# Fitting a minibinder to a CBS domain protein

A methionine on a target helix offers a flexible, nonpolar side chain in a stretch otherwise rich in charge, with a glutamate and two arginines nearby. It belongs to a CBS domain-containing protein from Actinomycetota, the target of our 68-residue, three-helix minibinder. All structures and binding effects described here are computed predictions, not experimental measurements.

Target sequence: MPFMLAAMATLGEVMTKDVLSVEPSDTIGEAAEKMTSHGVGAVVVSDFGRMIGIFTERDLMRAVAGRVHSSEARVREWMTPDPVTMTEDASVEEAGETMIERGFRHIPVVAGERAVGIVSIRDVAEWRLKER

Starting binder: MSRLLEFVAREGRADLPGPPEAREALLEEVHEEAAANLAAGGTEEQADAVIERISERYQELRERYEDR

A model of the two together, with the target as the first chain:
Amino acid sequence: MPFMLAAMATLGEVMTKDVLSVEPSDTIGEAAEKMTSHGVGAVVVSDFGRMIGIFTERDLMRAVAGRVHSSEARVREWMTPDPVTMTEDASVEEAGETMIERGFRHIPVVAGERAVGIVSIRDVAEWRLKER
Amino acid sequence: MSRLLEFVAREGRADLPGPPEAREALLEEVHEEAAANLAAGGTEEQADAVIERISERYQELRERYEDR
């Protein structure tokens, strides 16, 4: 029987560690620009270094449905506040289960009040396919 | 990369290609699709499908007025 060295893989091992963030006063157009230029589907919303929310492509679609001007509408108004979070020690499997169960595609990984990473359902799927 | 993100970013910079009527028609289509999805209580799969349709329509605008 092979050793199961990666059976307890953690979010600290798979997460995107260079957390891209925006401020609550940024416009949704500025957030979209940042997301586009960095190739991400979600960003953390931080206020003075503290994570207060997450802004996702789905949040953006909700704002578009509201016919807001992307140069004026603010991230604070359309973000997902107080998102479900996990810590670096949480398992990849637990994160995947939470995302499926709760209908999320991204979970911020936090240390205290600071976001230290983001894990996505794609990250979980890709890790499982490469499981080594 | 989602073309919805690019569309919104360029709309915010007033940088969408094409004549005003084509841009306005796309924007109206985008608003209607997003609103219909929200009104239906859209599932994640429905939301993803709407994002794909918007992305396709935006890509068509680009191909017609920017890549030619």

That methionine, the target's Met61, initially meets binder helices 1 and 3, while helix 2 lies against the target's Val64, Ala65 and Arg67. Every edit is made in the binder, and each design is compared with its parent, the best design so far.

## The amino terminus and the loop after helix 1

The first design carries Met1Phe. The binder's Met1 rests against Gly39 in a target loop. The edit is predicted to be neutral, so the parent stays. Phenylalanine meets the same glycine and finds no other partner, suggesting that an aromatic ring has little extra to grip here.

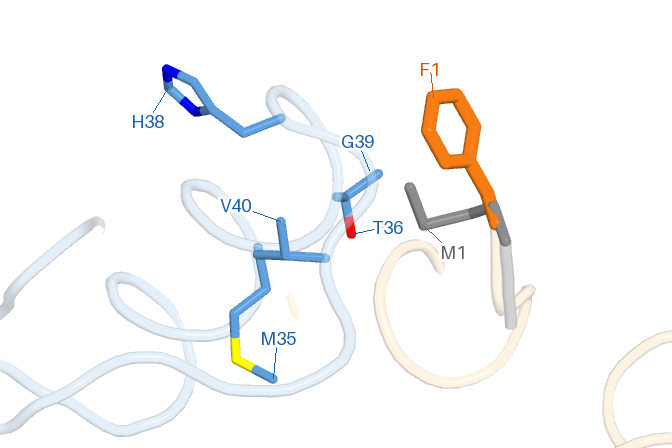
Met1Phe, with the old side chain gray, the new one orange, and target residues including Met35, Gly39 and Val40 blue. The close-ups each come from a single predicted structure, whose polar contacts are dashed; the text goes by what most predictions agree on, which may be fewer bonds.

Met1Leu tries a branched aliphatic side chain in place of the same methionine beside target Gly39. Predicted binding is essentially unchanged, and Met1 is retained. Leucine also keeps the glycine contact, so this position seems indifferent to the shape of these hydrophobic residues.

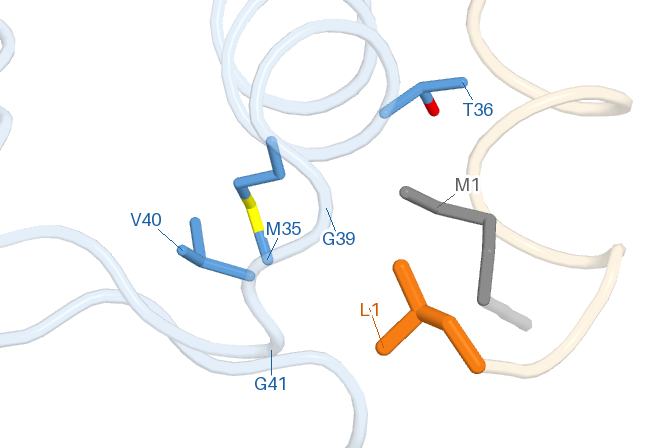
Met1Leu beside the target's Gly39, Val40 and Gly41.

Gly18Ala alters a binder loop residue that has no consistent contact with the target. The design ranks worse and is set aside. It cannot be placed reliably on the target, so contacts do not explain the loss. Glycine permits backbone angles that alanine disfavors, and the loop may need that freedom.

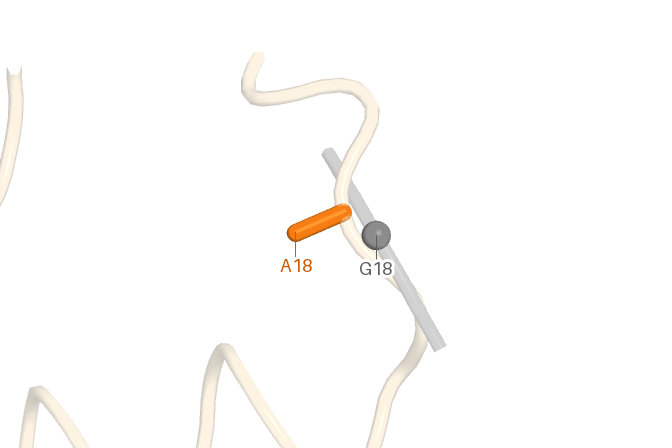
Gly18Ala overlaid on the parent's pose, with no target residue near enough to draw.

## Helices 2 and 3 beside target Arg58 and Val64

Val30Ile/Glu44Lys changes two helices together. The binder's Val30 only grazes target Val64, whereas its Glu44 forms a salt bridge with target Arg58, lies against Gly103 and hydrogen-bonds to the backbone of Phe104. The result is a predicted loss, and neither edit is kept. No dependable binding arrangement emerges. Placing a positive lysine beside arginine is a plausible cause, although the two edits are not tested separately.

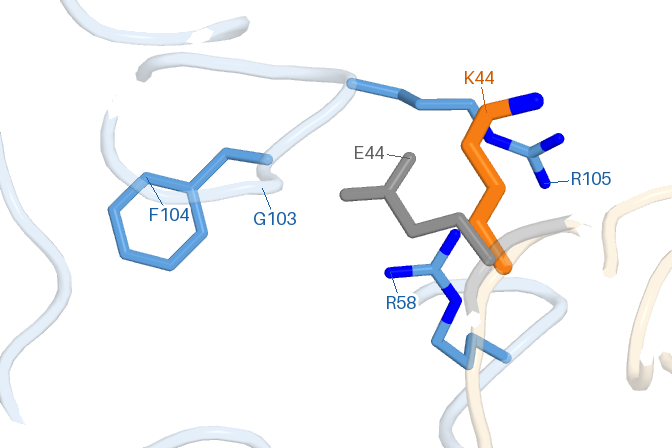
Glu44Lys overlaid on the parent's pose, near target Arg58, Gly103, Phe104 and Arg105.

Ala47Asp replaces a helix 3 alanine that scarcely reaches the target's Arg58 and Met61. This design is expected to be a stronger binder and becomes the parent. Aspartate makes a salt bridge to Arg58 and sits against Met61, while the binder's Met1 picks up target Val40. The likely benefit is a negative charge within reach of the arginine, where a methyl group offered little.

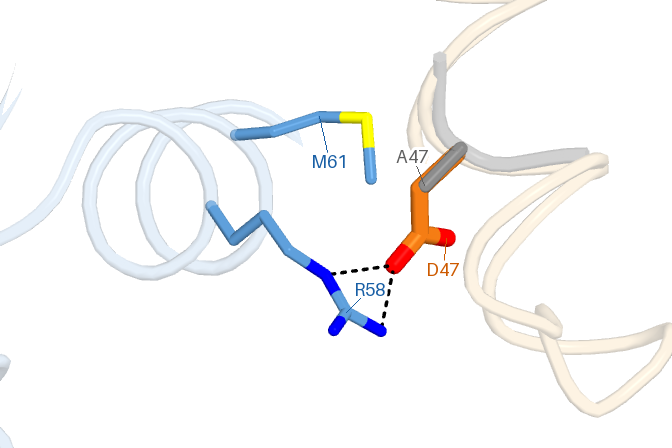
Ala47Asp with the target's Arg58 and Met61.

Next door, Asp48Tyr exchanges an aspartate that is salt-bridged to target Arg105 for an aromatic residue. The edit is predicted to be beneficial and is carried forward. Tyrosine lies against both Arg58 and Arg105; binder Asp47 also adds packing with Arg58, and binder Leu4 with target Leu60. Arginine has a flat guanidinium group and an aliphatic stem, both good partners for a ring, which may explain why the salt bridge can be spared.

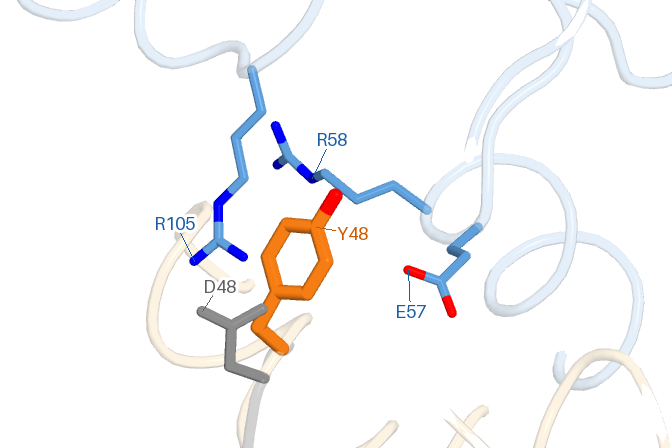
Asp48Tyr near the target's Glu57, Arg58 and Arg105.

Val30Thr puts a hydroxyl in place of a methyl group on the binder residue that brushes target Val64. The design ranks about level with the parent, which keeps its valine. Threonine's contact is just as marginal, probably too slight for the added polarity to matter.

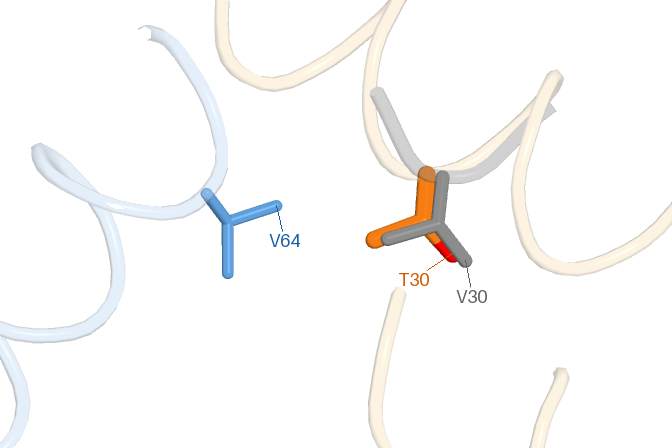
Val30Thr next to the target's Val64.

## Helix 1 along target Ala32, Leu60 and Ser70

Leu5Ala/Gly12Ala edits both ends of helix 1. In the parent, Leu5 touches the target's Met35 and Glu57, and Gly12 makes a backbone hydrogen bond with target Ser70. The predicted gain is large, and both edits enter the parent.

Ala5 now sits against target Ala32 and makes a backbone hydrogen bond with Thr36, while Ala12 meets target Ser70 and Ser71. The binder's Glu6, His31 and Ile51 gain packing with the target's Thr36, Val64 and Arg58, respectively, although its Val8 and Glu11 lose hydrogen bonds to Ser70. Such scattered changes suggest that the binder settles into a better fit, but neither edit can be credited alone.

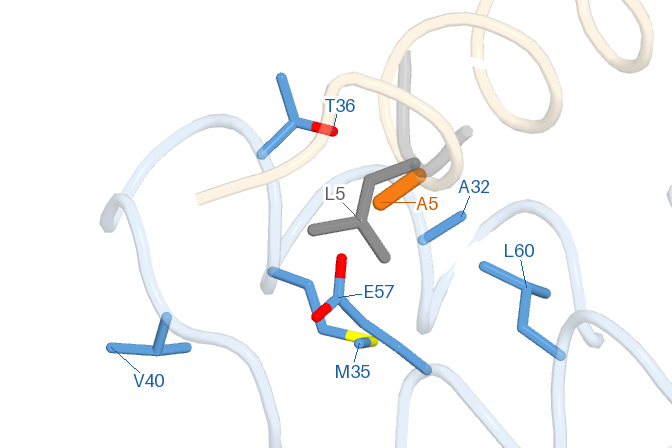
Leu5Ala among the target's Ala32, Met35, Thr36 and Glu57.

Leu4Ile moves the branch point of a side chain that contacts target Leu60 and Met61. Predicted binding is stronger, making this design the parent. Isoleucine keeps both partners and adds target Glu57, and binder Val30 now packs against target Val64. Since the two residues are isomers of similar hydrophobicity, shape is the probable explanation.

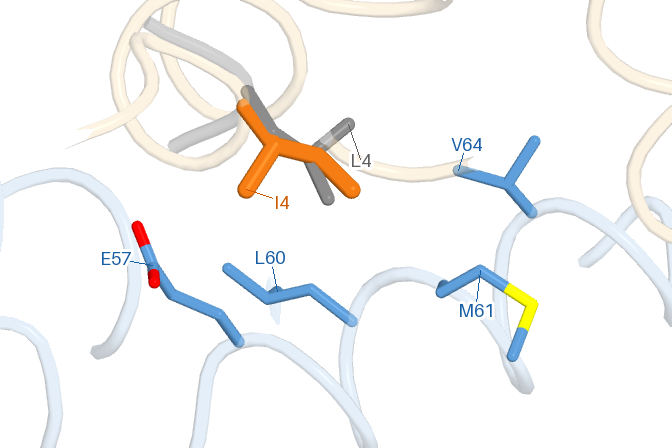
Leu4Ile with the target's Glu57, Leu60, Met61 and Val64.

Ala5Val enlarges the alanine that touches target Ala32 and shares a backbone hydrogen bond with Thr36. The edit is predicted to be deleterious, so alanine stays. Valine reaches the target's Ala32, Met35, Thr36, Glu57 and Leu60, but the hydrogen bond disappears. Its bulk may prop the helix away from its preferred position; touching more residues need not mean fitting better.

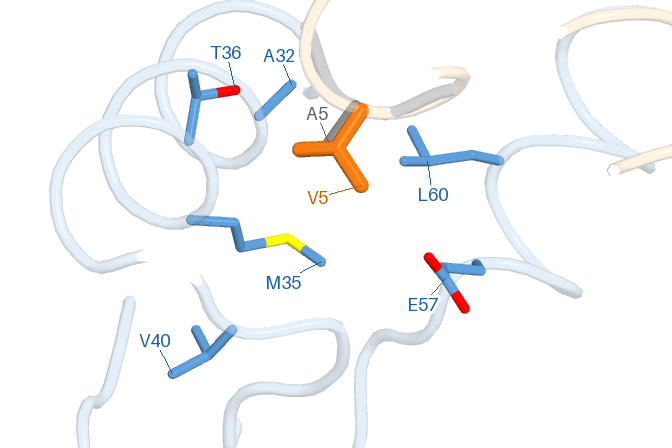
Ala5Val amid the target's Ala32, Met35, Thr36, Glu57 and Leu60.

Ala12Gln introduces a longer, polar side chain where alanine rests on target Ser70 and Ser71. This design is expected to be a weaker binder and is dropped. Glutamine retains both serines and extends to target Gly29, while binder Val30 loses its packing with target Val64. The extra reach may not repay the cost of confining a flexible amide and partly removing it from water.

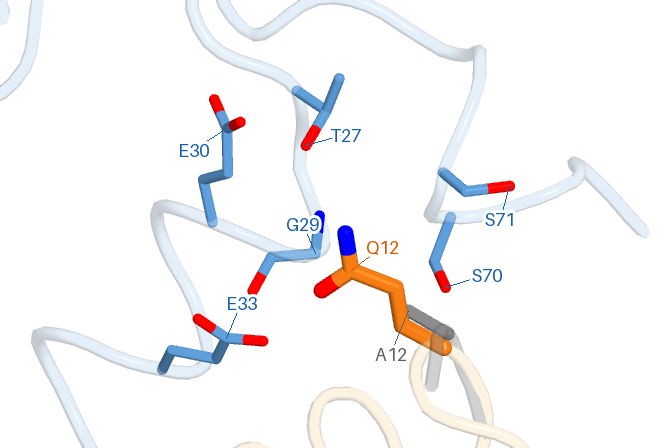
Ala12Gln near the target's Gly29, Glu33, Ser70 and Ser71.

## Charged residues flanking the target's nonpolar patch

In Thr43Tyr/Tyr48Asp, the old loop threonine only skims target Arg58, while the old tyrosine lies against Arg58 and Arg105. The design ranks far worse, and the parent stands. Tyr43 finds no lasting partner, and Asp48 forms salt bridges to both arginines. Binder His31 gains target Ala65 as binder Val30 loses Val64. Given the earlier Asp48Tyr result, removing the ring probably contributes despite the salt bridges, but Tyr43 may share responsibility.

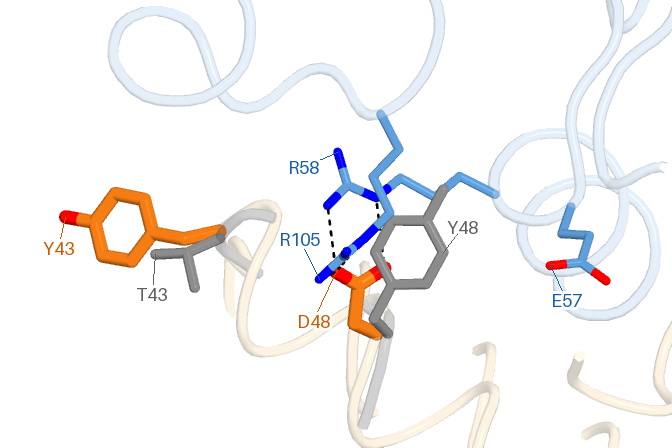
Thr43Tyr/Tyr48Asp with the target's Glu57, Arg58 and Arg105.

Ala12Ile/Arg13Phe replaces the alanine beside target Ser70 and Ser71 together with the arginine that pairs with target Glu33. A large predicted loss follows, and both edits are discarded. The binder's placement becomes too uncertain for new contacts to be read. Crowding at position 12, removal of the salt bridge, or both could be responsible.

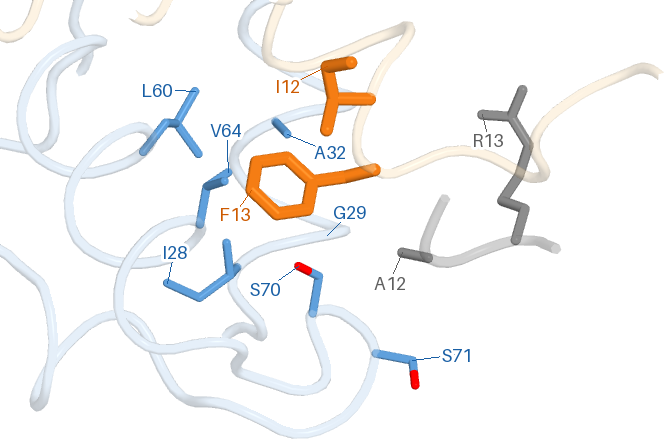
Ala12Ile/Arg13Phe overlaid on the parent's pose, near target Ile28, Gly29, Ala32, Ser70 and Ser71.

Ile51Ala shortens a helix 3 side chain nestled against the target's Glu57, Arg58 and Met61. Predicted binding is much weaker, so isoleucine remains. Alanine makes no sustained contact, and the binder's Met1, Val30 and Glu44 lose packing with target Val40, Val64 and Arg58, respectively. Binder Gly42 and Thr43 acquire backbone hydrogen bonds to target Arg58 and Arg105. Isoleucine appears to be a hydrophobic support without which the binder shifts.

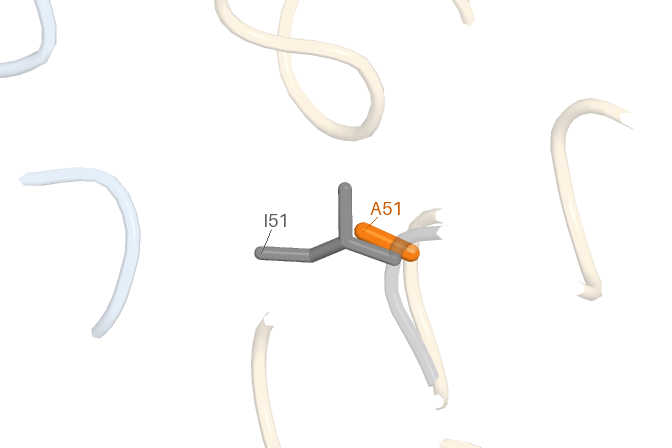
Ile51Ala with the parent overlaid on the new pose and no target residue near enough to draw.

## The target-facing sides of helices 1 and 2

Ala5Phe puts a ring where alanine meets target Ala32 and makes its backbone hydrogen bond with Thr36. The edit is predicted to be strongly deleterious and is not kept. Phenylalanine preserves both interactions and adds the target's Met35, Gly41, Thr56, Glu57 and Leu60; binder Tyr48 also reaches Glu57. Because the hydrogen bond survives here, its loss cannot explain both this result and the valine one. Excess bulk is the more consistent inference.

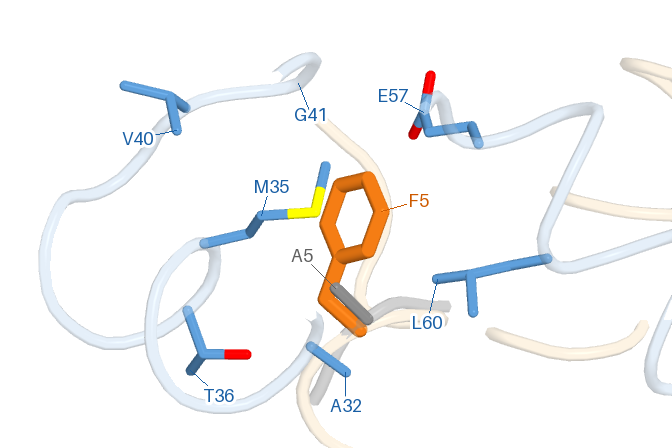
Ala5Phe among the target's Ala32, Met35, Thr36, Gly41, Glu57 and Leu60.

Glu32Asn substitutes a shorter, uncharged residue for a helix 2 glutamate in faint contact with target Arg67. The predicted effect is neutral, and the parent is unchanged. Asparagine hydrogen-bonds to Arg67, while binder Val30 gives up its packing with target Val64. These changes may cancel, or each may be worth little.

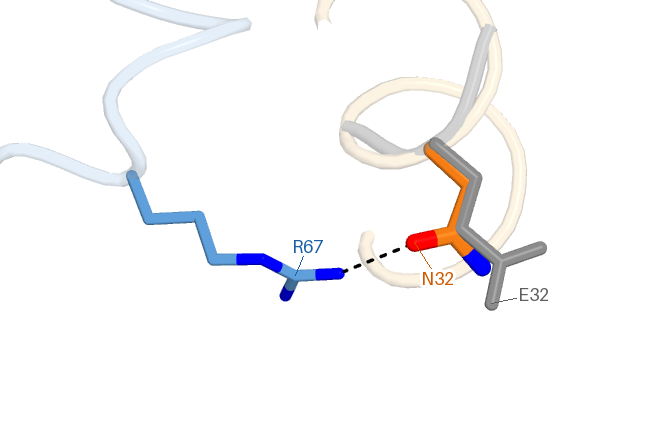
Glu32Asn beside the target's Arg67.

Ala34Leu adds nonpolar bulk where helix 2 meets the target's Met61, Val64 and Ala65. The design is expected to be a much weaker binder and is rejected. Leucine touches the same residues, but the binder's Ile4, Val30 and Leu38 lose packing with target Leu60, Val64 and Arg62, respectively. It probably acts as a wedge between surfaces that alanine lets close.

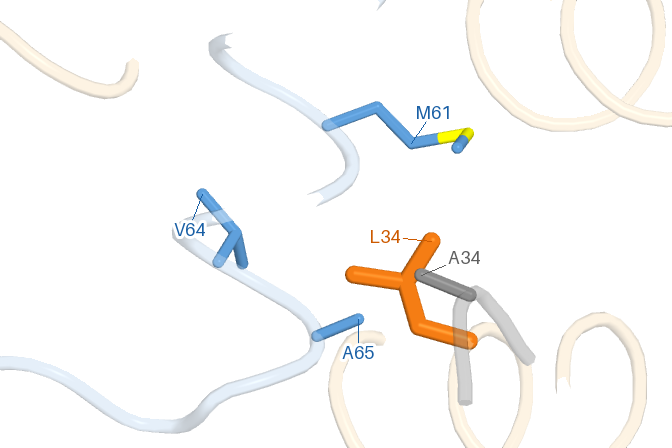
Ala34Leu against the target's Met61, Val64 and Ala65.

## The whole interface

The best design overall carries Leu4Ile/Leu5Ala/Gly12Ala/Ala47Asp/Asp48Tyr. It ranks far better than the starting binder, and its interface is predicted with confidence.

Final binder: MSRIAEFVAREARADLPGPPEAREALLEEVHEEAAANLAAGGTEEQDYAVIERISERYQELRERYEDR

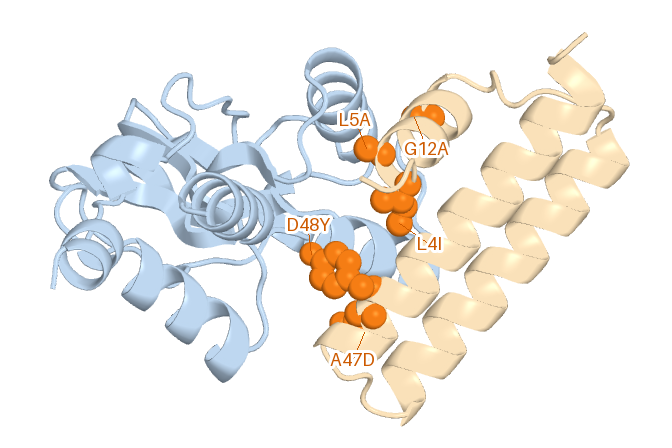
The final complex, with the target pale blue, the binder pale orange, and side chains that differ from the start as orange spheres.

Around the target's Met61, the predictions favor branched hydrophobic side chains, specifically isoleucine at binder positions 4 and 51. At the target's Arg58 and Arg105 they favor acids combined with a ring: in the final binder, Asp47 pairs with Arg58, Glu44 now pairs with Arg105, and Tyr48 lies against both. Salt bridges from binder Arg13 to target Glu33 and from binder Glu28 to target Arg67 also persist, although neither is tested alone.

Where the binder's helices approach the target closely, the predictions favor alanine, at positions 5, 12 and 34. Binder positions 1, 30 and 32 tolerate the single edits tried, without predicted gain. The changes to avoid are enlarging those alanines, even when that adds contacts, shortening Ile51, replacing Gly18 with alanine and, probably, placing a positive charge beside the target's Arg58 and Arg105.